Scientist: How does a small helical binder grip a surface that mixes oily side chains, histidines, exposed backbone and both kinds of charge? That is the problem posed by this bacterial HIT domain-containing protein.

The target sequence is MSDCVFCKIISGDIPSHKLYEDDVTLAFLDIHPVNAGHVLIVPKAHFENFAQTPKETVAALMDLSQRLAPAVLKAVGADAFNLSTNNGRAAGQLIAHTHFHLIPRFPTDGHKMWHGSDEHQDFAAVALKIKECVGRSA

The starting binder, a 67-residue minibinder, is SEELKKDPKYRKYVRDVKYLSVLTKLESTAMIMSELRMKGLENSERYKRYEKRYKELEKEKEEVEAQ

Computed backbone of the complex, before any changes:
Amino acid sequence: MSDCVFCKIISGDIPSHKLYEDDVTLAFLDIHPVNAGHVLIVPKAHFENFAQTPKETVAALMDLSQRLAPAVLKAVGADAFNLSTNNGRAAGQLIAHTHFHLIPRFPTDGHKMWHGSDEHQDFAAVALKIKECVGRSA
Amino acid sequence: SEELKKDPKYRKYVRDVKYLSVLTKLESTAMIMSELRMKGLENSERYKRYEKRYKELEKEKEEVEAQ
């Protein structure tokens, strides 16, 4: 068993503010939230990232996210939310256990989404490269 | 108490709670820094304060991992 803090929350070794739990998934509050009501939604089985998470488990995580969002928004008085998953250190992943962030958003919360780049791209070349890699993985 | 502080189960629990706290702070800090970079503010005073905080948290992370 790894030194995974989310596995320890799942086992009960670390306390958490749990919002929902079934045999496959767990949702609990992030203790250093981006905004009030920031929820973490995780599989109970340990997978290091989204790409390694089985399709059925991903479906369960998305189902739970969809069901929780309205309740979370109502509870904190938000009209909007982000649902995201960070994969890899450069994307901000520090805990190597698949987790979705459900983050309530407010008009004045000071956070902005990703900003597009004016940098020129060879879209045809990039698209071709990606399609080649997808075919090779299949 | 001093007796509880010597209990290996208690020491492991305290370490685990601290580890969770440090890791979640690192993730939240990284998200804020990413936002500031997207705005072109990576040379700002605000970004430099978060960068310093991030480095401090990385040091705390390493200390916990060594326990």
């Amino acid at each position: 068993m790894s030194d995974c803090v989310f596995c320890k929350i799942i086992s009960g070794d670390i306390p958490s503010h749990k919002l929902y739990e079934d045999d496959v998934t767990l949702a609990f509050l992030d203790i250093h939230p981006v905004n009030a009501g920031h929820v973490l939604i995780v599989p109970k089985a340990h997978f290091e990232n989204f790409a390694q998470t089985p399709k059925e488990t991903v479906a369960a995580l998305m189902d739970l996210s969809q069901r929780l969002a309205p309740a979370v928004l109502k509870a904190v008085g938000a009209d909007a939310f982000n649902l995201s998953t960070n994969n890899g250190r450069a994307a901000g992943q520090l805990i190597a256990h698949t987790h979705f962030h459900l983050i309530p958003r407010f008009p004045t919360d000071g956070h902005k989404m990703w900003h597009g780049s004016d940098e020129h791209q060879d879209f045809a070349a990039v698209a071709l490269k990606i399609k080649e890699c997808v075919g090779r993985s299949a | 108490s001093e007796e509880l502080k010597k209990d290996p189960k208690y020491r492991k629990y305290v370490r685990d709670v601290k580890y969770l706290s440090v890791l979640t702070k690192l993730e939240s800090t990284a998200m804020i820094m990413s936002e500031l970079r997207m705005k072109g503010l990576e040379n700002s005073e605000r970004y430099k304060r978060y960068e310093k905080r991030y480095k401090e948290l990385e040091k705390e992370k390493e200390e916990v991992e060594a326990q």

Colleague: It has to cover nonpolar patches while finding partners for the polar groups it buries. Every structure and outcome here is computed, and none is measured. Each trial changes the current lead, initially the starting binder, and is compared with it.

Scientist: Would Asp16Ser make the binder better?

Colleague: Probably not; it looks worse. Asp16, on the binder's second helix, forms a salt bridge with target Lys8 and lies against Ile14, though it is also near the target's like-charged Asp3. With serine, no reliable binding arrangement emerges, suggesting that the bridge outweighs the repulsion.

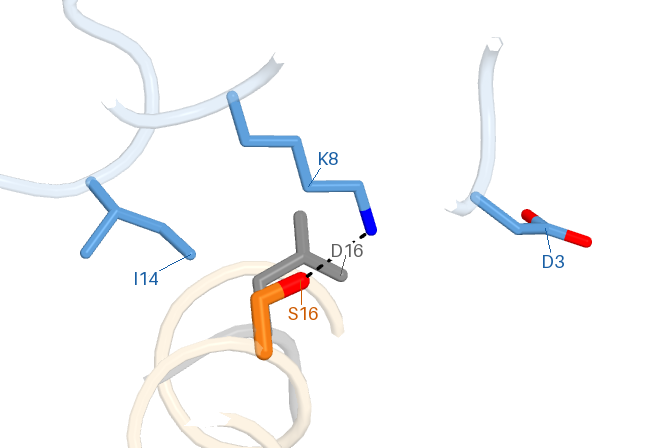
Asp16Ser near target Asp3, Lys8 and Ile14, with the old side chain gray, the new one orange and target residues blue. Throughout, dashed lines are the polar contacts of just the one model drawn; some don't hold up in repeat predictions, and the text doesn't count them.

Scientist: Suppose Leu23Phe and Ala30Ser were present. Would this be a poorer binder?

Colleague: Yes, it is predicted to be poorer. Leu23 nestles against target Val5 and Ile95, while Ala30 only grazes target Gly92. The variant cannot be placed with confidence. The ring may be too bulky, but the two changes aren't separated.

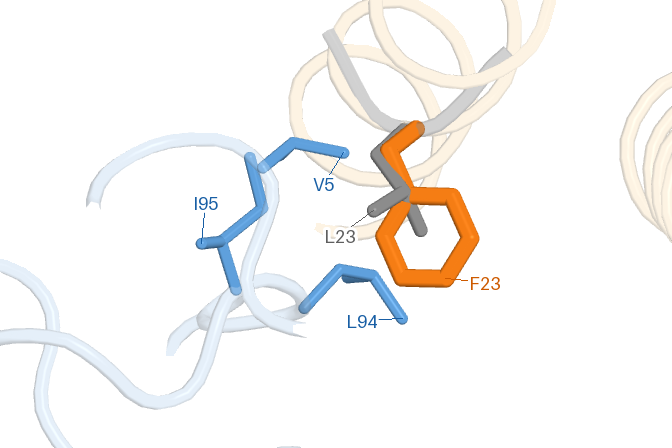
Leu23Phe with target Val5, Leu94 and Ile95.

Scientist: Verdict on Lys25Phe?

Colleague: Strongly beneficial in the prediction, and it becomes the current lead. Both side chains rest on target His32, but a flat ring plausibly covers a histidine better than a flexible, charged chain does. Along the same helix, binder Tyr13 and Val17 gain contact with target Ile14, while Asp16 loses it.

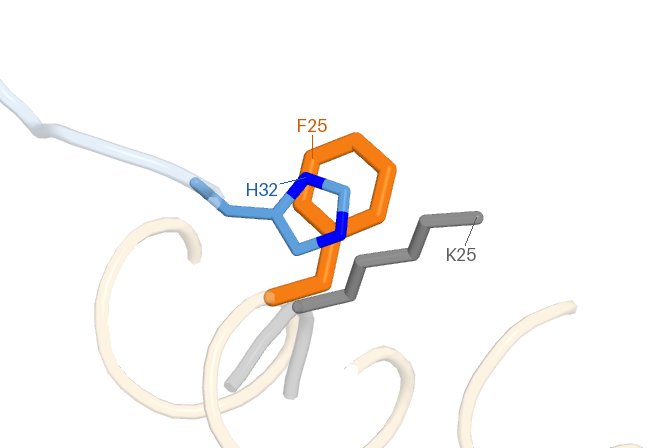
Lys25Phe beside target His32.

Scientist: Is binding gained or reduced with Leu20Tyr and Ser28Asn?

Colleague: Predicted binding is reduced. Tyr20 keeps leucine's hydrophobic neighbours, target Val5, Phe6, Ile9, Ile14 and Ile31. Asn28 keeps serine's hydrogen bond to the target's His32 backbone and adds one to Asp30. However, binder Tyr13 and Val17 leave target Ile14, and Glu27 loses its packing against target Ile95. The larger residues may nudge the helix out of position.

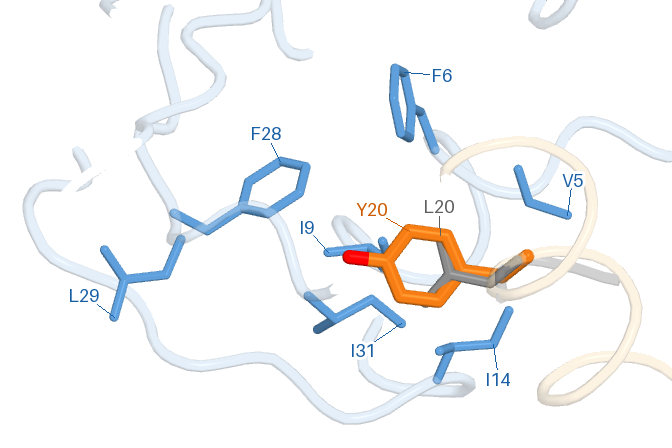
Leu20Tyr among target Val5, Phe6, Ile9, Ile14, Phe28, Leu29 and Ile31.

Scientist: Would Ser21Asn with Glu27Phe improve the binder?

Colleague: Probably not; it looks far worse. Ser21 hydrogen-bonds to target His32. Glu27 hydrogen-bonds to the target's His99 and His101 and to the backbone of Leu94 and Ile95. A phenyl ring cannot replace those bonds, which may be why the complex becomes uncertain, though Asn21 could contribute.

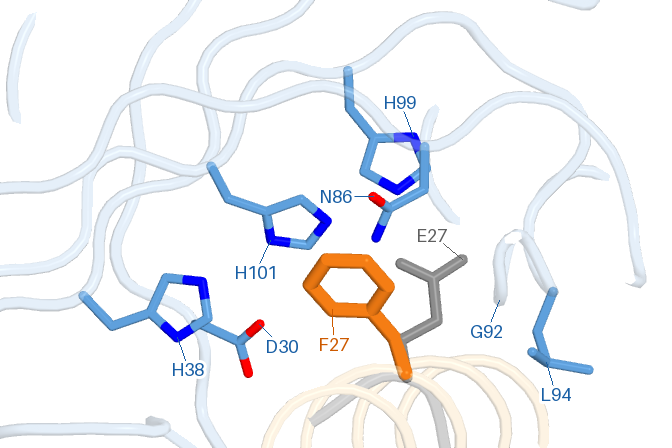
Glu27Phe laid onto the earlier design's pose, with target Asn86, Leu94, His99 and His101.

Scientist: Suppose Met38Ala were present. Would binding suffer?

Colleague: Yes, it is expected to. Methionine leans on target Trp114. Alanine still touches it, but a methyl group presumably covers less of that broad ring. Binder Glu27 also stops packing against target Ile95.

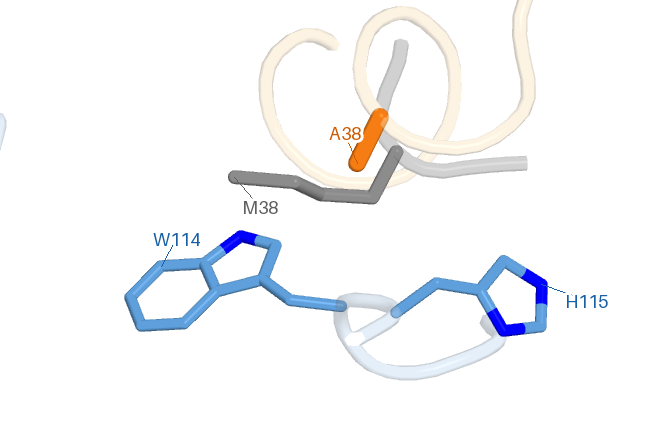
Met38Ala with target Trp114 and His115.

Scientist: Verdict on Thr29Ile with Arg46Leu?

Colleague: Predicted to be beneficial, so both join Phe25 in the current lead. Thr29 has no lasting target contact, whereas isoleucine reaches target Trp114. On the binder's third helix, Arg46 merely brushes the target loop from Asp109 to His111, whereas leucine settles against His111, Lys112 and Met113. Both add nonpolar contact, and this trial cannot divide the credit.

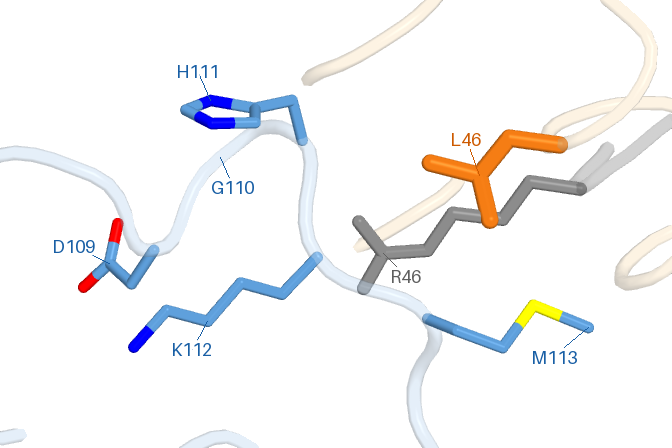
Arg46Leu beside the target loop from Asp109 to Met113.

Scientist: Is binding gained or reduced with Leu46Ala?

Colleague: Neither; it is predicted to be about unchanged, and Leu46 stays. Alanine gives up the contacts with target His111, Lys112 and Met113, so they appear dispensable. The preceding gain may instead come from Ile29, from removing the arginine, or from both.

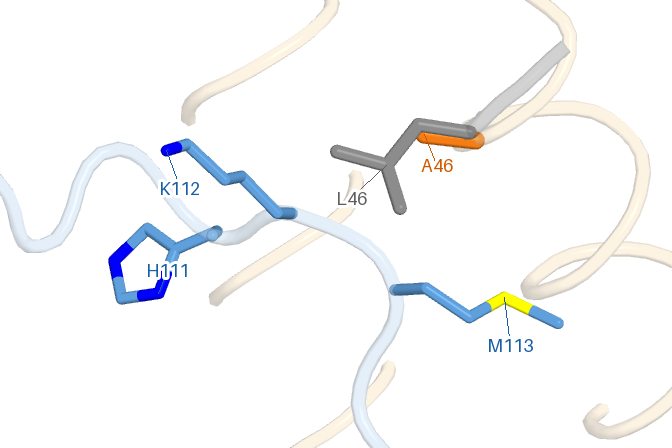
Leu46Ala with target His111, Lys112 and Met113.

Scientist: Would Ser28Asp make the binder better?

Colleague: Probably not; it looks much worse. Aspartate touches target Val34, but loses serine's hydrogen bond to the His32 backbone and brings a negative charge close to target Asp30. Repulsion is a likely cause. Binder Met31 also parts from target Ile103, and binder Ile32 from Val34.

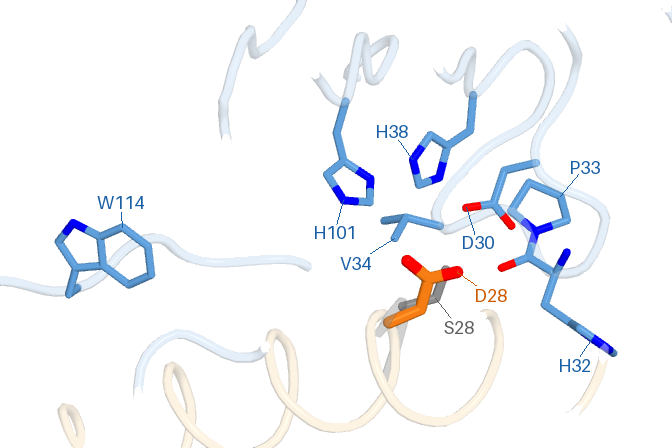
Ser28Asp with target Asp30, His32, Val34 and their neighbours.

Scientist: Suppose Leu20Gln and Met31Ile were present. Would the binder be poorer?

Colleague: Yes, far poorer by prediction, with no dependable placement on the target. Glutamine offers a polar amide to the oily cluster around target Phe6. Isoleucine is shorter and more branched than Met31, which reaches target His101 and Ile103. Either change could be responsible.

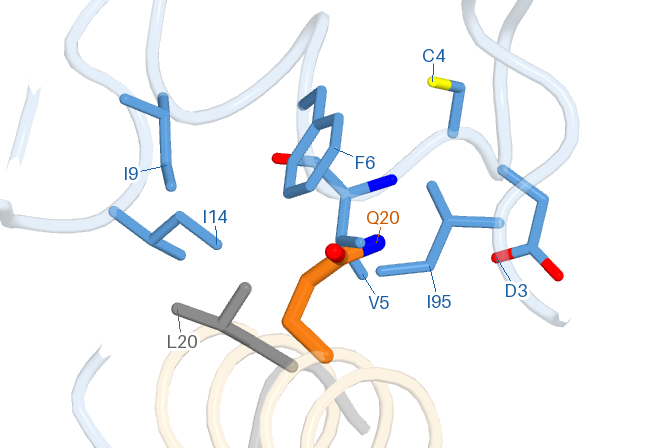
Leu20Gln laid onto the earlier design's pose, with target Val5, Phe6, Ile9, Ile14 and Ile95.

Scientist: Verdict on Arg15Tyr with Tyr19Phe?

Colleague: Detrimental in the model. Phe19 lies against target Val5 as tyrosine does. Tyr15, however, loses arginine's salt bridge to target Asp3 and finds no steady replacement, and binder Tyr13 and Val17 slip off target Ile14. The missing bridge is a plausible cause, though it isn't isolated.

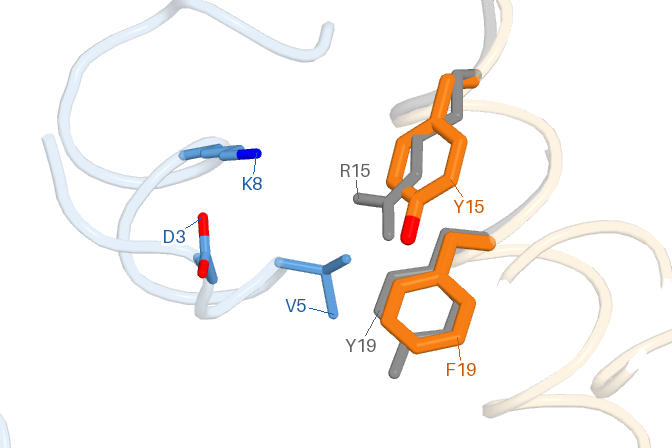
Tyr19Phe and Arg15Tyr with target Asp3, Val5 and Lys8.

Scientist: Is binding gained or reduced with Leu26Gln and Glu35Leu?

Colleague: Greatly reduced, the prediction says. Gln26 still meets target Leu94, but is a more polar partner for it. Leu35 trades glutamate's salt bridge with target Arg105 for contact with His111. The binder shifts, loosening its hold on target Val5 and Ile14, so the cost seems to spread beyond the changed positions.

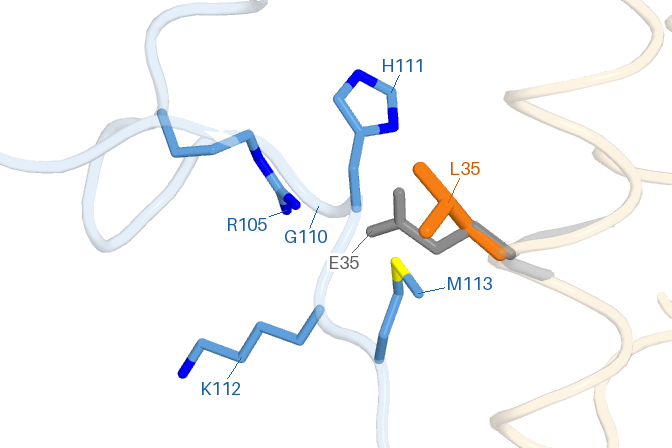
Glu35Leu with target Arg105 and the loop from Gly110 to Met113.

Scientist: Would Ser21Val with Ile29Leu give a better binder?

Colleague: Probably not; it looks worse. Leu29 preserves the contact with target Trp114. Val21 touches target His32 without serine's hydrogen bonds, and although binder Thr24 now bonds to that histidine, Tyr13, Val17 and Leu20 all lose target Ile14. A small polar side chain may suit position 21 better.

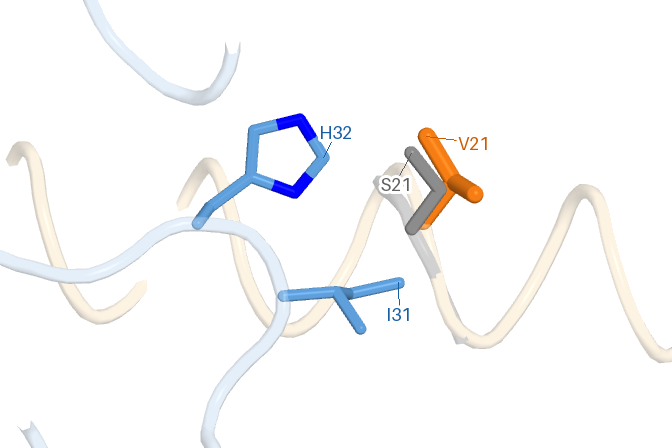
Ser21Val with target Ile31 and His32.

Scientist: Suppose Ser28Asn accompanied Ile29Leu. Would the binder be poorer?

Colleague: No, it is predicted to be about as good, and the current lead stays. Leu29 again touches target Trp114. Asn28 keeps the bond to the target's His32 backbone and adds one to Asp30, which a neutral amide can do without repulsion. Lost contacts with target Ile14 and Leu94 may offset that. This tolerance hints that Tyr20 and Val21 are the costly changes in the earlier pairs.

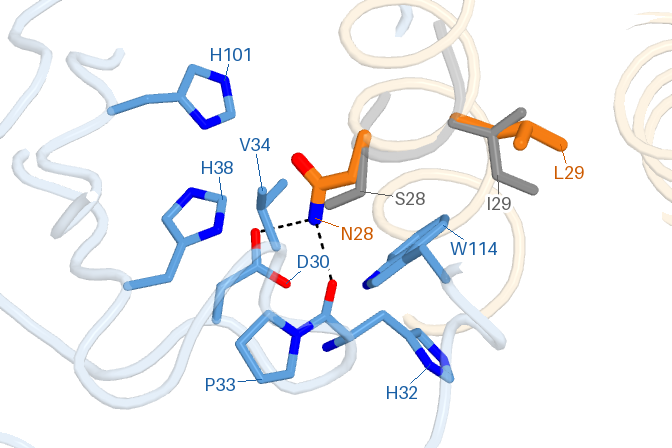
Ser28Asn and Ile29Leu with target Asp30, His32, Val34 and Trp114.

Scientist: Verdict on Glu27Gln?

Colleague: Severely detrimental, by prediction. Glutamine nearly matches glutamate in shape, yet no trustworthy complex forms. It removes the charge and swaps an oxygen acceptor for a donor. I infer that target His99, His101 and the backbone of Leu94 and Ile95 favor a carboxylate, which also fits the phenylalanine result.

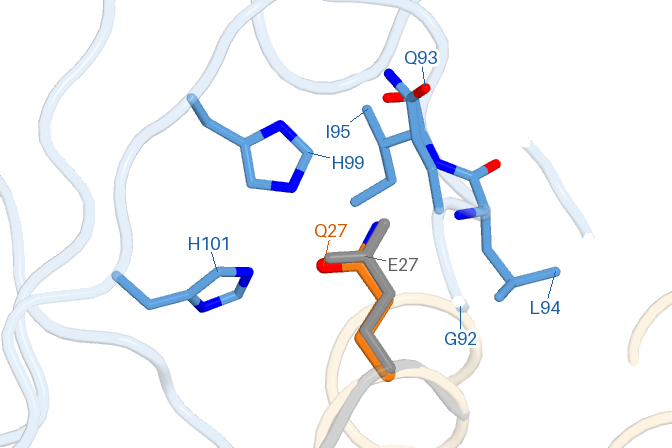
Glu27Gln laid onto the earlier design's pose, with target Gln93, Leu94, Ile95, His99 and His101.

Scientist: Is binding gained or reduced with Phe25Val?

Colleague: Predicted binding is sharply reduced. In the current lead, Phe25 touches both target His32 and Trp114; with valine, the binder's position becomes uncertain. Being hydrophobic seems insufficient. Valine probably lacks the reach that even the original lysine has, as well as the ring's flat face.

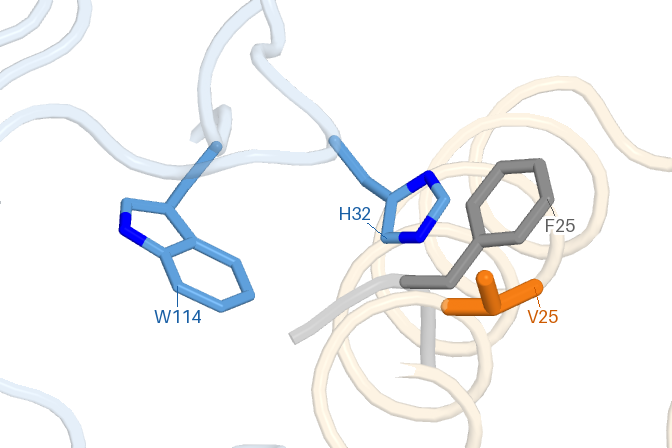
Phe25Val with target His32 and Trp114.

Scientist: Would Leu26Phe make the binder better?

Colleague: Probably not; it looks far worse. Leu26 sits against target Leu94, and the phenylalanine variant has no convincing fit. A rigid ring may be too large here, though there are no dependable new contacts to confirm that.

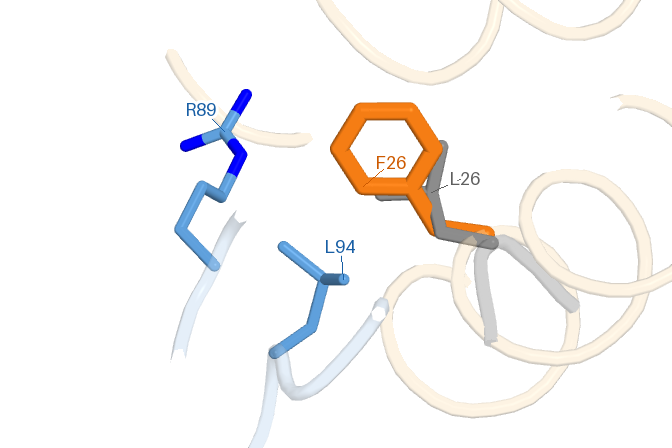
Leu26Phe with target Arg89 and Leu94.

Scientist: Suppose Arg15Lys and Leu20Phe were present. Would binding be poorer?

Colleague: Yes, poorer in the model. Lysine keeps the positive charge but not the salt bridge to target Asp3. Phe20 keeps leucine's contacts and adds target Phe28, yet binder Tyr13 and Val17 lose target Ile14. Either the shorter lysine or the bulkier ring could explain the decline.

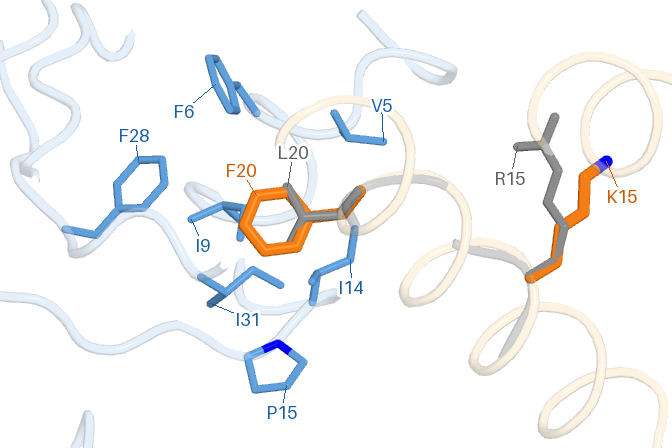
Leu20Phe and Arg15Lys with target Val5, Phe6, Ile9, Ile14, Phe28 and Ile31.

Scientist: Verdict on Glu58Asp?

Colleague: Predicted to be neutral, so Glu58 stays. Either acid forms a salt bridge from the binder's third helix to target Arg89, whose long, flexible side chain can presumably accommodate the difference in length.

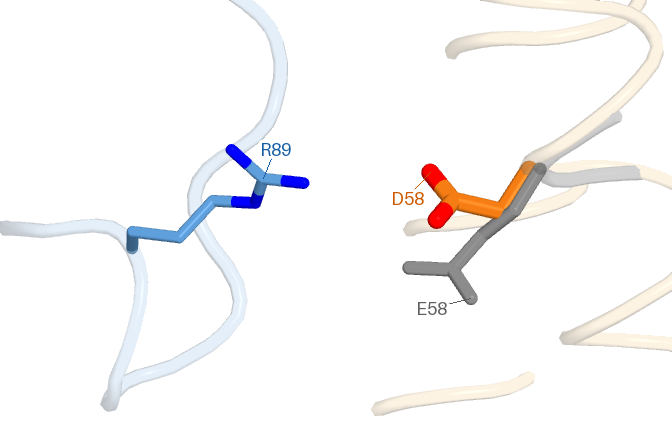
Glu58Asp with target Arg89.

Scientist: Which design is best overall?

Colleague: The one carrying Lys25Phe, Thr29Ile and Arg46Leu. It has a confidently modelled interface and is predicted to bind far better than the starting binder.

Its sequence is SEELKKDPKYRKYVRDVKYLSVLTFLESIAMIMSELRMKGLENSELYKRYEKRYKELEKEKEEVEAQ

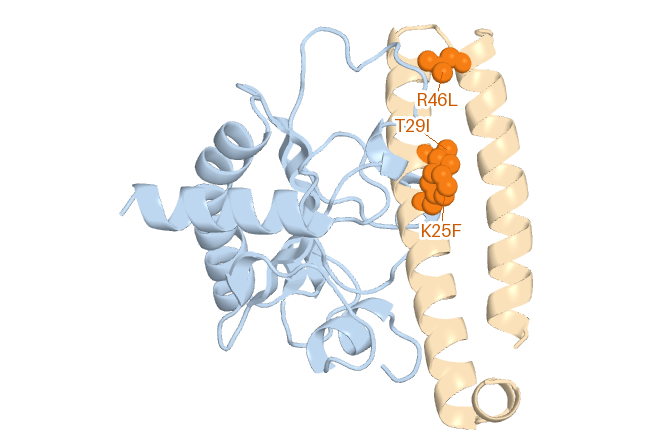
The whole final complex, with the target pale blue, the binder pale orange and side chains that differ from the start as orange spheres.

Scientist: So what does this target want from a binder?

Colleague: The predictions favor an interface carried mainly by the binder's second helix. They want glutamate at 27 for the target's histidines and exposed backbone, phenylalanine at 25 against target His32 and Trp114, and isoleucine or perhaps leucine at 29 for that same tryptophan. Leucine suits 26, serine or possibly asparagine suits 28, and Asp16 and Met38 are worth keeping.

With less certainty, because the changes come in pairs, they favor binder leucines at 20 and 23, Ser21 and Met31, plus Arg15 and Glu35 opposite target Asp3 and Arg105. The third helix looks more forgiving, accepting leucine or alanine at 46 and either acid at 58.

They argue against removing the charge at 27, shrinking 25, placing an acid at 28 beside target Asp30, or putting a ring at 26, and probably at 20 or 23 too. Extra contacts alone don't make a better predicted binder here; each side chain has to match its neighbours in size and chemistry.